A nanobody against a plant ubiquitin-like domain

Our target is a ubiquitin-like domain-containing protein from the plant order Lamiales, or possibly one domain of it. The site is a largely hydrophobic patch of strands, bordered by loops.

Here is the target: MKLVAELLTGSLFYVEVKEDDTVGDLKREIGDQENLPTDRLIFILDDFYNNRTLMDNNETPLKDYGVRDSSHIYIFFEPADDIDSPTSCPKDSASNEPSSPNAAVT

And here is the starting nanobody: QVQLQESGGGLVQPGGSLRLSCAASGLTSSNNWMSWYRQAPGKERELVATTSYDGSRTQYADSVKGRFTISRDNAKNTVSLQMNSLKPEDTAVYYCNLLELSGYRADFYWGQGTQVTVSS

Backbone model:
């Protein structure tokens, strides 16, 4: 089946997928075809009733979201993970920056 | 309905600074991302910066890292872009974008754009 994909940059393209392909398979196909970072792709299905569905489970078959021939998919890129806050800032490991010592203990 | 209003564009000399603002109204969810895109004449639109609702996740285009800073004021539902050390290649229309997530739904919105011109 052939899908219509649209980037927020305004680029439109077709992508062909198999009937049993998953969201993850679609991300891989688009990433290869358009040279995009597959691990940051967010897909939004725009259905016939103008409902927009977030397709966030890579293992789910596209058909289970209601994807069919000529379906329209919007593509977003999620921000990179914030490596500046994986745990806490080294300069404030004593937990006194945002709150009092009492709030930091509780 | 969500609406976005951009402001702060203008003419500036190379090396100068500008601060863009985008005010959002009609939001229904705090689970949203706000972004700045830009489009120069004859070029495709490109992502400039994006931030999560609480500001903990940010990303910049490589061409603006160290010069531009995205920030948001959730009390006013406003995202700002501080642009320092501006270069002629930063000349573009700058667009605000909002992606609003609610459960398994996603909606997105665009502003009308604000012109930034960097010229001597």
């Amino acid at each position: 089946m052939k899908l219509v994909a649209e980037l927020l940059t305004g680029s439109l393209f077709y992508v062909e997928v198999k009937e049993d392909d998953t969201v993850g398979d679609l991300k891989r196909e688009i990433g290869d075809q358009e040279n995009l970072p597959t691990d940051r792709l967010i897909f939004i299905l725009d259905d016939f009733y103008n409902n927009r569905t977030l397709m966030d489970n890579n293992e789910t078959p596209l058909k289970d979201y209601g994807v069919r021939d000529s379906s329209h998919i919007y593509i977003f890129f999620e921000p990179a993970d914030d490596i500046d806050s994986p745990t806490s800032c080294p300069k404030d490991s004593a937990s006194n920056e945002p709150s009092s010592p009492n709030a930091a203990v509780t | 309905q969500v609406q976005l209003q951009e402001s702060g564009g203008g003419l500036v000399q190379p090396g100068g600074s500008l601060r863009l603002s985008c005010a959002a109204s009609g939001l229904t969810s705090s689970n949203n991302w706000m972004s700045w895109y830009r489009q120069a004449p004859g070029k495709e639109r490109e992502l400039v910066a994006t931030t999560s609702y609480d500001g903990s996740r940010t990303q910049y285009a490589d061409s603006v890292k160290g010069r531009f800073t995205i920030s948001r004021d959730n009390a006013k539902n406003t995202v700002s872009l501080q642009m320092n050390s501006l270069k002629p290649e930063d000349t573009a229309v700058y667009y605000c974008n909002l992606l609003e997530l609610s459960g398994y739904r996603a909606d997105f919105y665009w502003g009308q754009g604000t012109q930034v011109t960097v010229s001597s």

Nothing here is measured experimentally; structures and binding effects are computational predictions. Numbering runs sequentially along each chain, without an antibody scheme.

At the start, the binder's CDR3 lays Leu99 and Phe108 against target Phe76, while its backbone hydrogen-bonds to that of target Arg52 and Leu54. Binder Trp33, Thr50 and Gln59 gather around target Pro79, and the framework's Tyr37, Arg45 and Trp110 meet target Leu8. This design is our first running best, and every substitution is made in the binder.

1. We begin with tyrosine in place of Leu99. This variant's predicted affinity is far lower than that of the running best. Leucine rests on target Phe76, whereas the tyrosine variant has no reliable bound position. A larger ring with a polar tip may fit this hydrophobic spot poorly.

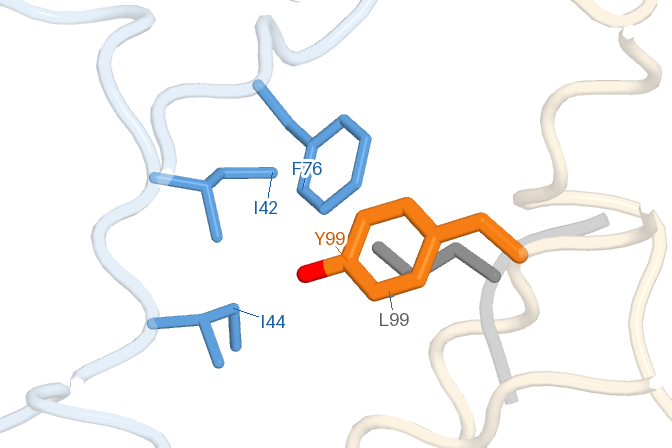
Tyrosine (orange) in place of Leu99 (gray), with target Ile42, Ile44 and Phe76 (blue). Here and below, any dashes link polar atoms that lie close in one sampled model; some don't hold up in repeat predictions, and the text doesn't count them.

2. Next come tyrosine in place of Ser56 and histidine in place of Arg57. Binding is expected to decrease sharply relative to the running best. In CDR2, Ser56 has no lasting contact, and Arg57 only grazes target Pro79, Ala80 and Asp82. The variant cannot be placed with confidence, a loss these faint contacts do not explain.

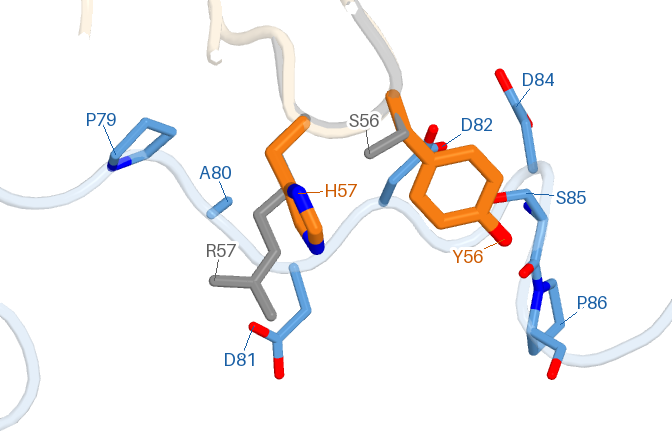
Tyrosine and histidine in place of Ser56 and Arg57, overlaid on the earlier pose near target Pro79 through Asp82.

3. Now take leucine in place of Tyr104, valine in place of Arg105 and leucine in place of Ala106. This set is predicted to underperform the running best by a wide margin. Originally, Tyr104 and Ala106 pair with the target's backbone, Ala106 touches target Ile44, and Arg105 brushes target Asn51 and Arg52. No dependable complex emerges afterward. Crowding at position 106 is one possible cause.

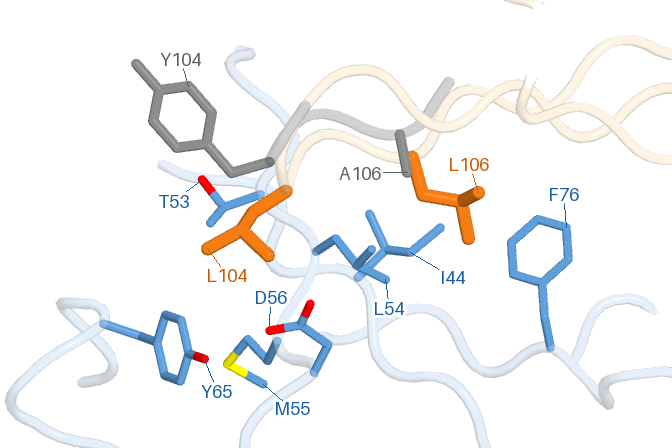
Leucines in place of Tyr104 and Ala106, overlaid on the earlier pose near target Ile44, Thr53 and Leu54.

4. Here we have proline in place of Ser56 and tyrosine in place of Arg57. Modelled affinity is much lower than that of the running best. Arginine's light touch on the target's Pro79 loop gives way to an uncertain arrangement. Proline might distort the CDR2 turn, though we cannot separate its effect from tyrosine's.

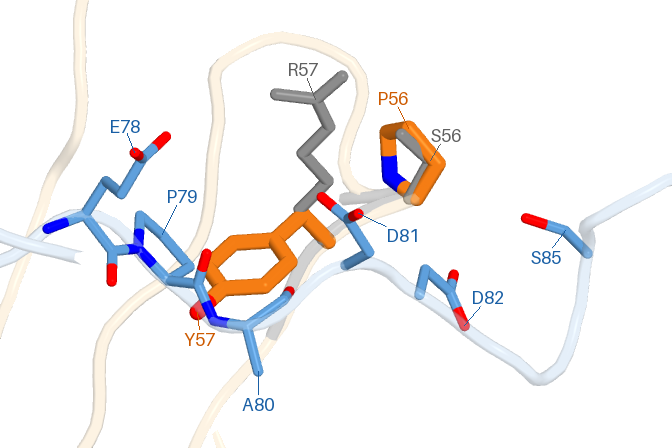
Proline and tyrosine in place of Ser56 and Arg57, overlaid on the earlier pose near target Glu78 through Asp82.

5. Consider phenylalanine in place of Trp33, glycine in place of Ser56 and aspartate in place of Phe108. Binding is expected to fall far below that of the running best. Trp33 covers target Ile42, Glu78 and Pro79, and Phe108 sits among target Leu8, Arg52, Tyr74 and Phe76. The variant finds no convincing fit. Putting a charge into that mostly hydrophobic cluster seems costly, but the other substitutions may contribute.

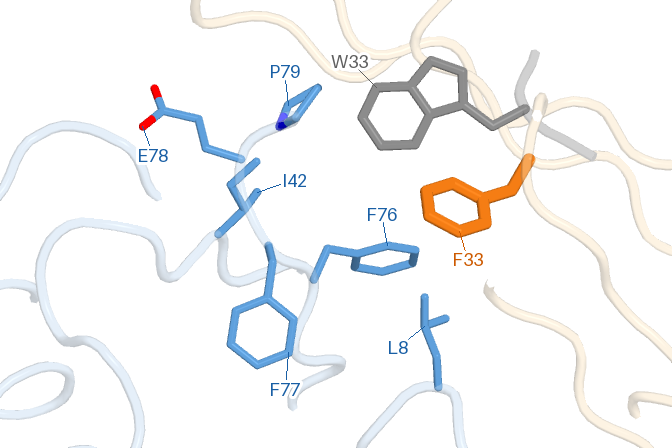
Phenylalanine in place of Trp33, with target Ile42, Glu78 and Pro79.

6. This variant has serines in place of Arg57 and Thr58. In the predictions it roughly matches the running best, which we retain. The binder shifts, with Ser57 skimming target Pro79 through Asp81. Ser58 brushes target Ala80 through Asp82, where threonine had no stable contact. Both positions remain peripheral, so arginine's charge appears dispensable here.

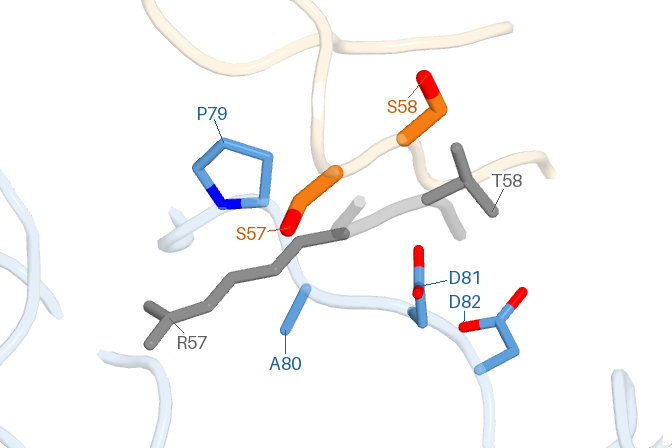
Serines in place of Arg57 and Thr58, with target Pro79 through Asp82.

7. We turn to asparagine in place of Gln59, glycine in place of Tyr104 and isoleucine in place of Arg105. Predicted affinity is about the same, and the running best stands. The shorter Asn59 loses the hydrogen bond to target Arg40, keeps its hold on target Pro79 and Ala80, and adds packing against the latter. Position 105 remains marginal. Gly104 preserves the backbone bond to target Leu54, which evidently needs no side chain.

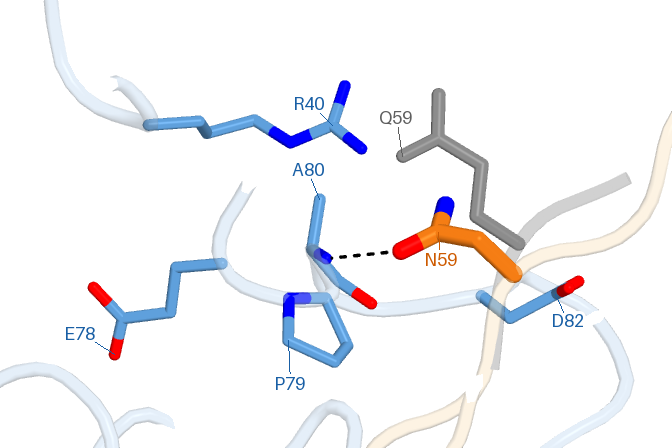
Asparagine in place of Gln59, with target Arg40, Pro79 and Ala80.

8. With tyrosine in place of Phe108, binding is expected to decrease greatly relative to the running best. Phenylalanine nestles among target Leu8, Arg52, Tyr74 and Phe76, while the variant's placement is unresolved. Only a hydroxyl is added, so perhaps it clashes, or is buried without a hydrogen-bond partner.

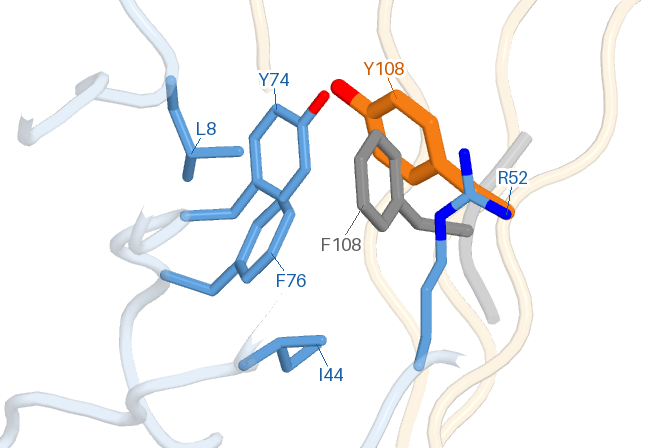
Tyrosine in place of Phe108, with target Leu8, Ile44, Arg52, Tyr74 and Phe76.

9. Next door, we have tyrosine in place of Asp107. It is predicted to underperform the running best severely. Aspartate only just reaches target Arg52, yet with tyrosine there is no trustworthy pose. Attraction between opposite charges may matter more than that slight contact suggests.

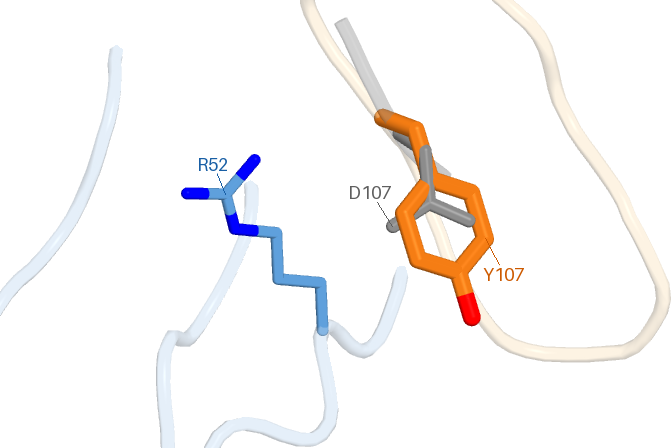
Tyrosine in place of Asp107, overlaid on the earlier pose beside target Arg52.

10. Now come serine in place of Thr50, threonine in place of Ser56 and glutamate in place of Asn97. Computed affinity is far below that of the running best. Thr50 leans on target Pro79, Ser56 has no steady partner, and Asn97 grazes target Leu8 and Phe76. The new contacts cannot be assigned reliably. Either lost packing at position 50 or a charge near hydrophobic residues could be responsible.

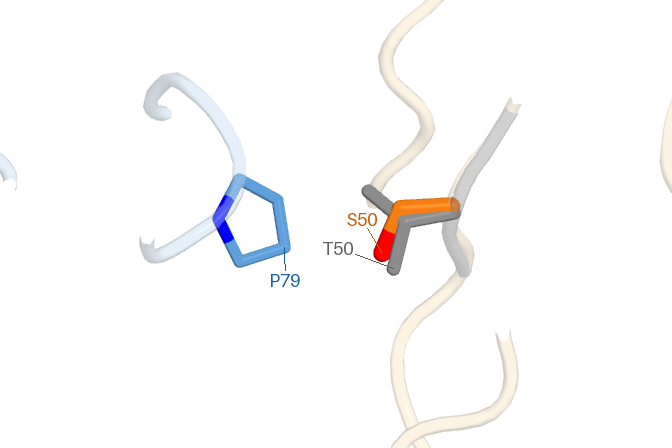
Serine in place of Thr50, overlaid on the earlier pose beside target Pro79.

11. Take tyrosine in place of Trp33 and phenylalanine in place of Leu101. Binding is expected to increase, and this variant becomes the running best. In CDR1, Tyr33 keeps target Pro79 but gives up tryptophan's packing on target Ile42 and Glu78. In CDR3, Phe101 reaches target Ile42 and Leu54, where leucine had no consistent contact. Covering those hydrophobic side chains plausibly helps, although neither substitution is tested alone.

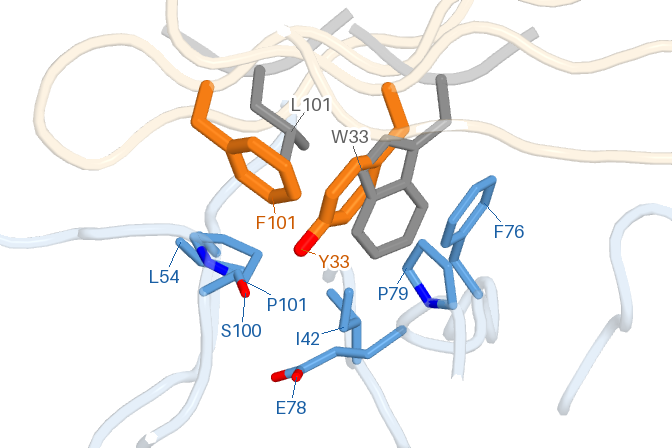
Tyrosine and phenylalanine in place of Trp33 and Leu101, with target Ile42, Leu54 and Pro79.

12. Then we have tyrosine in place of Thr58. It is predicted to outperform the running best, and we carry it forward. Threonine by now brushes target Ala80 through Asp82. Tyr58 hydrogen-bonds through its backbone to target Asp81, and also bonds to the backbone of target Asp82. As the binder shifts, Arg57 gains a salt bridge to target Asp81, Phe108 trades target Leu8 for Ile44, and Arg45 leaves target Thr9. The benefit may come from this repositioning as much as from the ring.

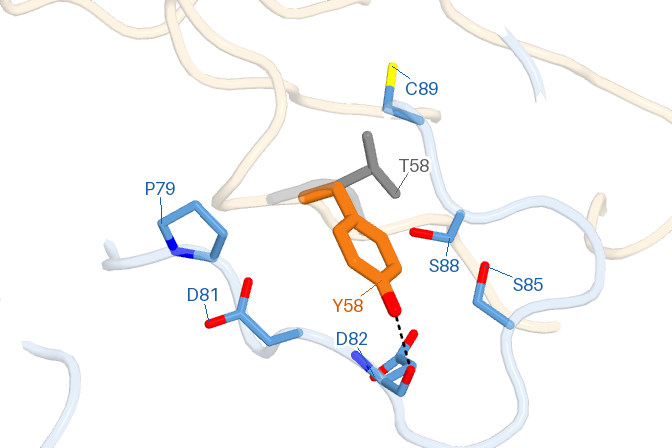
Tyrosine in place of Thr58, with the old binder overlaid on the new pose near target Pro79, Asp81 and Asp82.

13. Consider threonine in place of Gly55, isoleucine in place of Ala106 and asparagine in place of Asp107. Predicted affinity is much lower than that of the running best. Gly55 has no regular contact, Ala106 fits against target Ile44 and Leu54, and Asp107 lies on target Arg52. The variant has no clear binding position. Added bulk at 106 and lost charge at 107 both echo earlier losses, and either could matter.

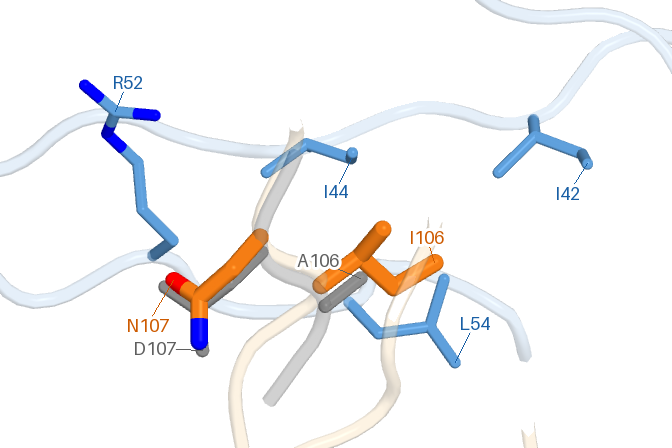
Isoleucine and asparagine in place of Ala106 and Asp107, overlaid on the earlier pose near target Ile44, Arg52 and Leu54.

14. With aspartate in place of Leu99 and leucine in place of Phe108, binding is expected to drop steeply relative to the running best. Both original residues press on target Phe76, with Phe108 also meeting target Ile44, Arg52 and Tyr74. No credible pose remains. An added charge and a lost ring presumably undermine this hydrophobic centre.

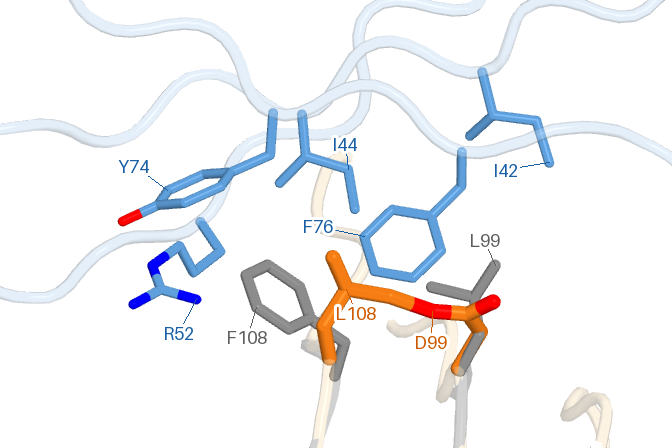
Aspartate and leucine in place of Leu99 and Phe108, overlaid on the earlier pose near target Ile44, Tyr74 and Phe76.

15. Here is lysine in place of Asp107. In the predictions it falls far short of the running best. Aspartate rests against target Arg52, but lysine finds no steady partner, as we might expect from like charges repelling. The binder moves, and although Tyr33 gains target Phe76, Tyr58 loses its hydrogen bonds to target Asp81 and Gln59 its packing on target Ala80.

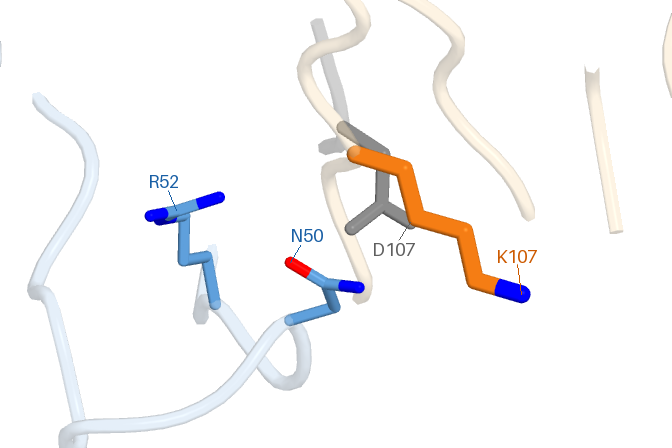
Lysine in place of Asp107, with target Asn50 and Arg52.

16. Next are proline in place of Leu99 and glutamine in place of Tyr104. Modelled affinity is far lower than that of the running best. Pro99 still touches target Phe76, and Gln104 still pairs with target Leu54, so local contacts do not explain the loss. The pose shifts, adding packing on target Thr9, Ile44 and Phe76 while shedding contacts with target Ala80 through Asp82. Proline may be altering the base of CDR3.

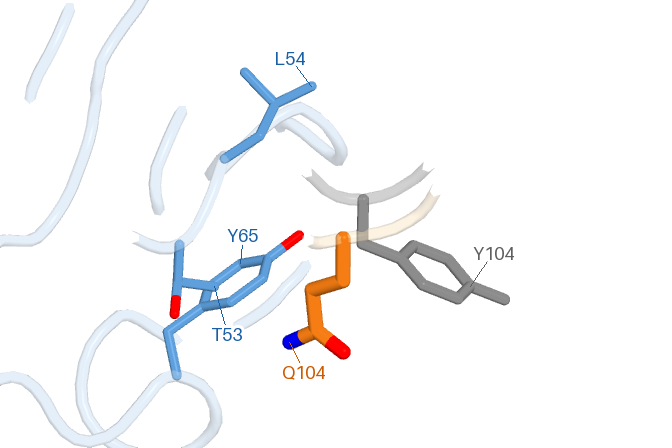
Glutamine in place of Tyr104, with target Thr53, Leu54 and Tyr65.

17. Now take asparagine in place of Ser52, arginine in place of Tyr104 and tryptophan in place of Phe108. Binding is expected to increase, making this the running best. Binder Asn52 settles on target Pro79, where serine had no lasting contact, and Arg104 retains the backbone bond to target Leu54. Trp108 keeps phenylalanine's partners and adds target Leu8. In the shifted pose, Tyr33 gains target Ile42 and Glu78, Arg45 regains target Thr9, and Arg57 loses polar contacts with target Glu78 and Pro79. The broader ring may fill the patch better, but its contribution is not isolated.

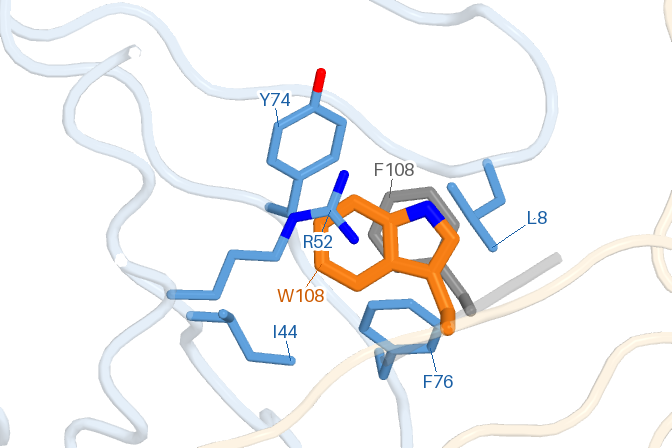
Tryptophan in place of Phe108, with target Leu8, Ile44, Arg52, Tyr74 and Phe76.

That variant is the overall best. It carries Tyr33, Asn52, Tyr58, Phe101, Arg104 and Trp108, has a confidently modelled interface, and is predicted to bind far better than the starting design.

Here is its sequence: QVQLQESGGGLVQPGGSLRLSCAASGLTSSNNYMSWYRQAPGKERELVATTNYDGSRYQYADSVKGRFTISRDNAKNTVSLQMNSLKPEDTAVYYCNLLEFSGRRADWYWGQGTQVTVSS

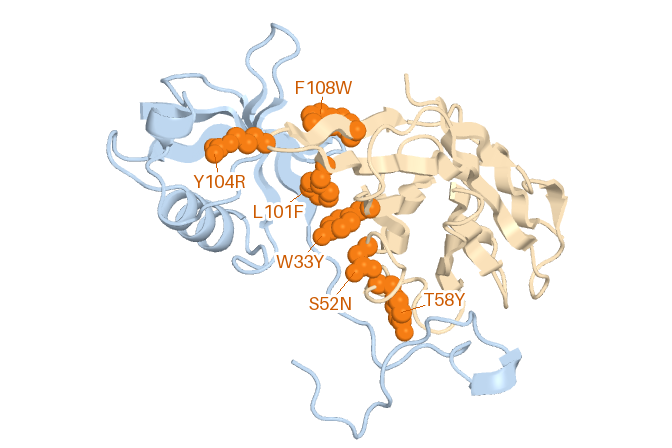
The whole final complex, with the target pale blue, the binder pale orange and the side chains that differ from the start as orange spheres.

So what does this target want? Over its strands, the predictions favor closely fitted hydrophobic side chains: leucine at binder position 99 against target Phe76, phenylalanine at 101 over target Ile42 and Leu54, and a small alanine at 106. Position 108 suits phenylalanine or tryptophan, while the framework's Tyr37, Arg45 and Trp110 hold target Leu8. Positions 104 and 106 supply backbone hydrogen bonds, with 104 accepting quite different side chains. Aspartate is favored at 107, where it ends up in a salt bridge with target Arg52.

Along the neighbouring loop, the predictions favor surrounding target Pro79 with binder Tyr33, Thr50, Asn52, Arg57 and Gln59. Tyrosine at 58 extends the interface to target Asp81, Asp82, Glu97 and Pro98, with binder Tyr60 and Lys65 also engaging that Asp82.

The clearest things to avoid, each predicted to be costly alone, are tyrosine at 99 or 108 and tyrosine or lysine at 107. Bulk at 106, acidic residues in the hydrophobic centre and replacements for Ser56 also appear only in disfavored variants, but always alongside other substitutions, so those cautions are less certain.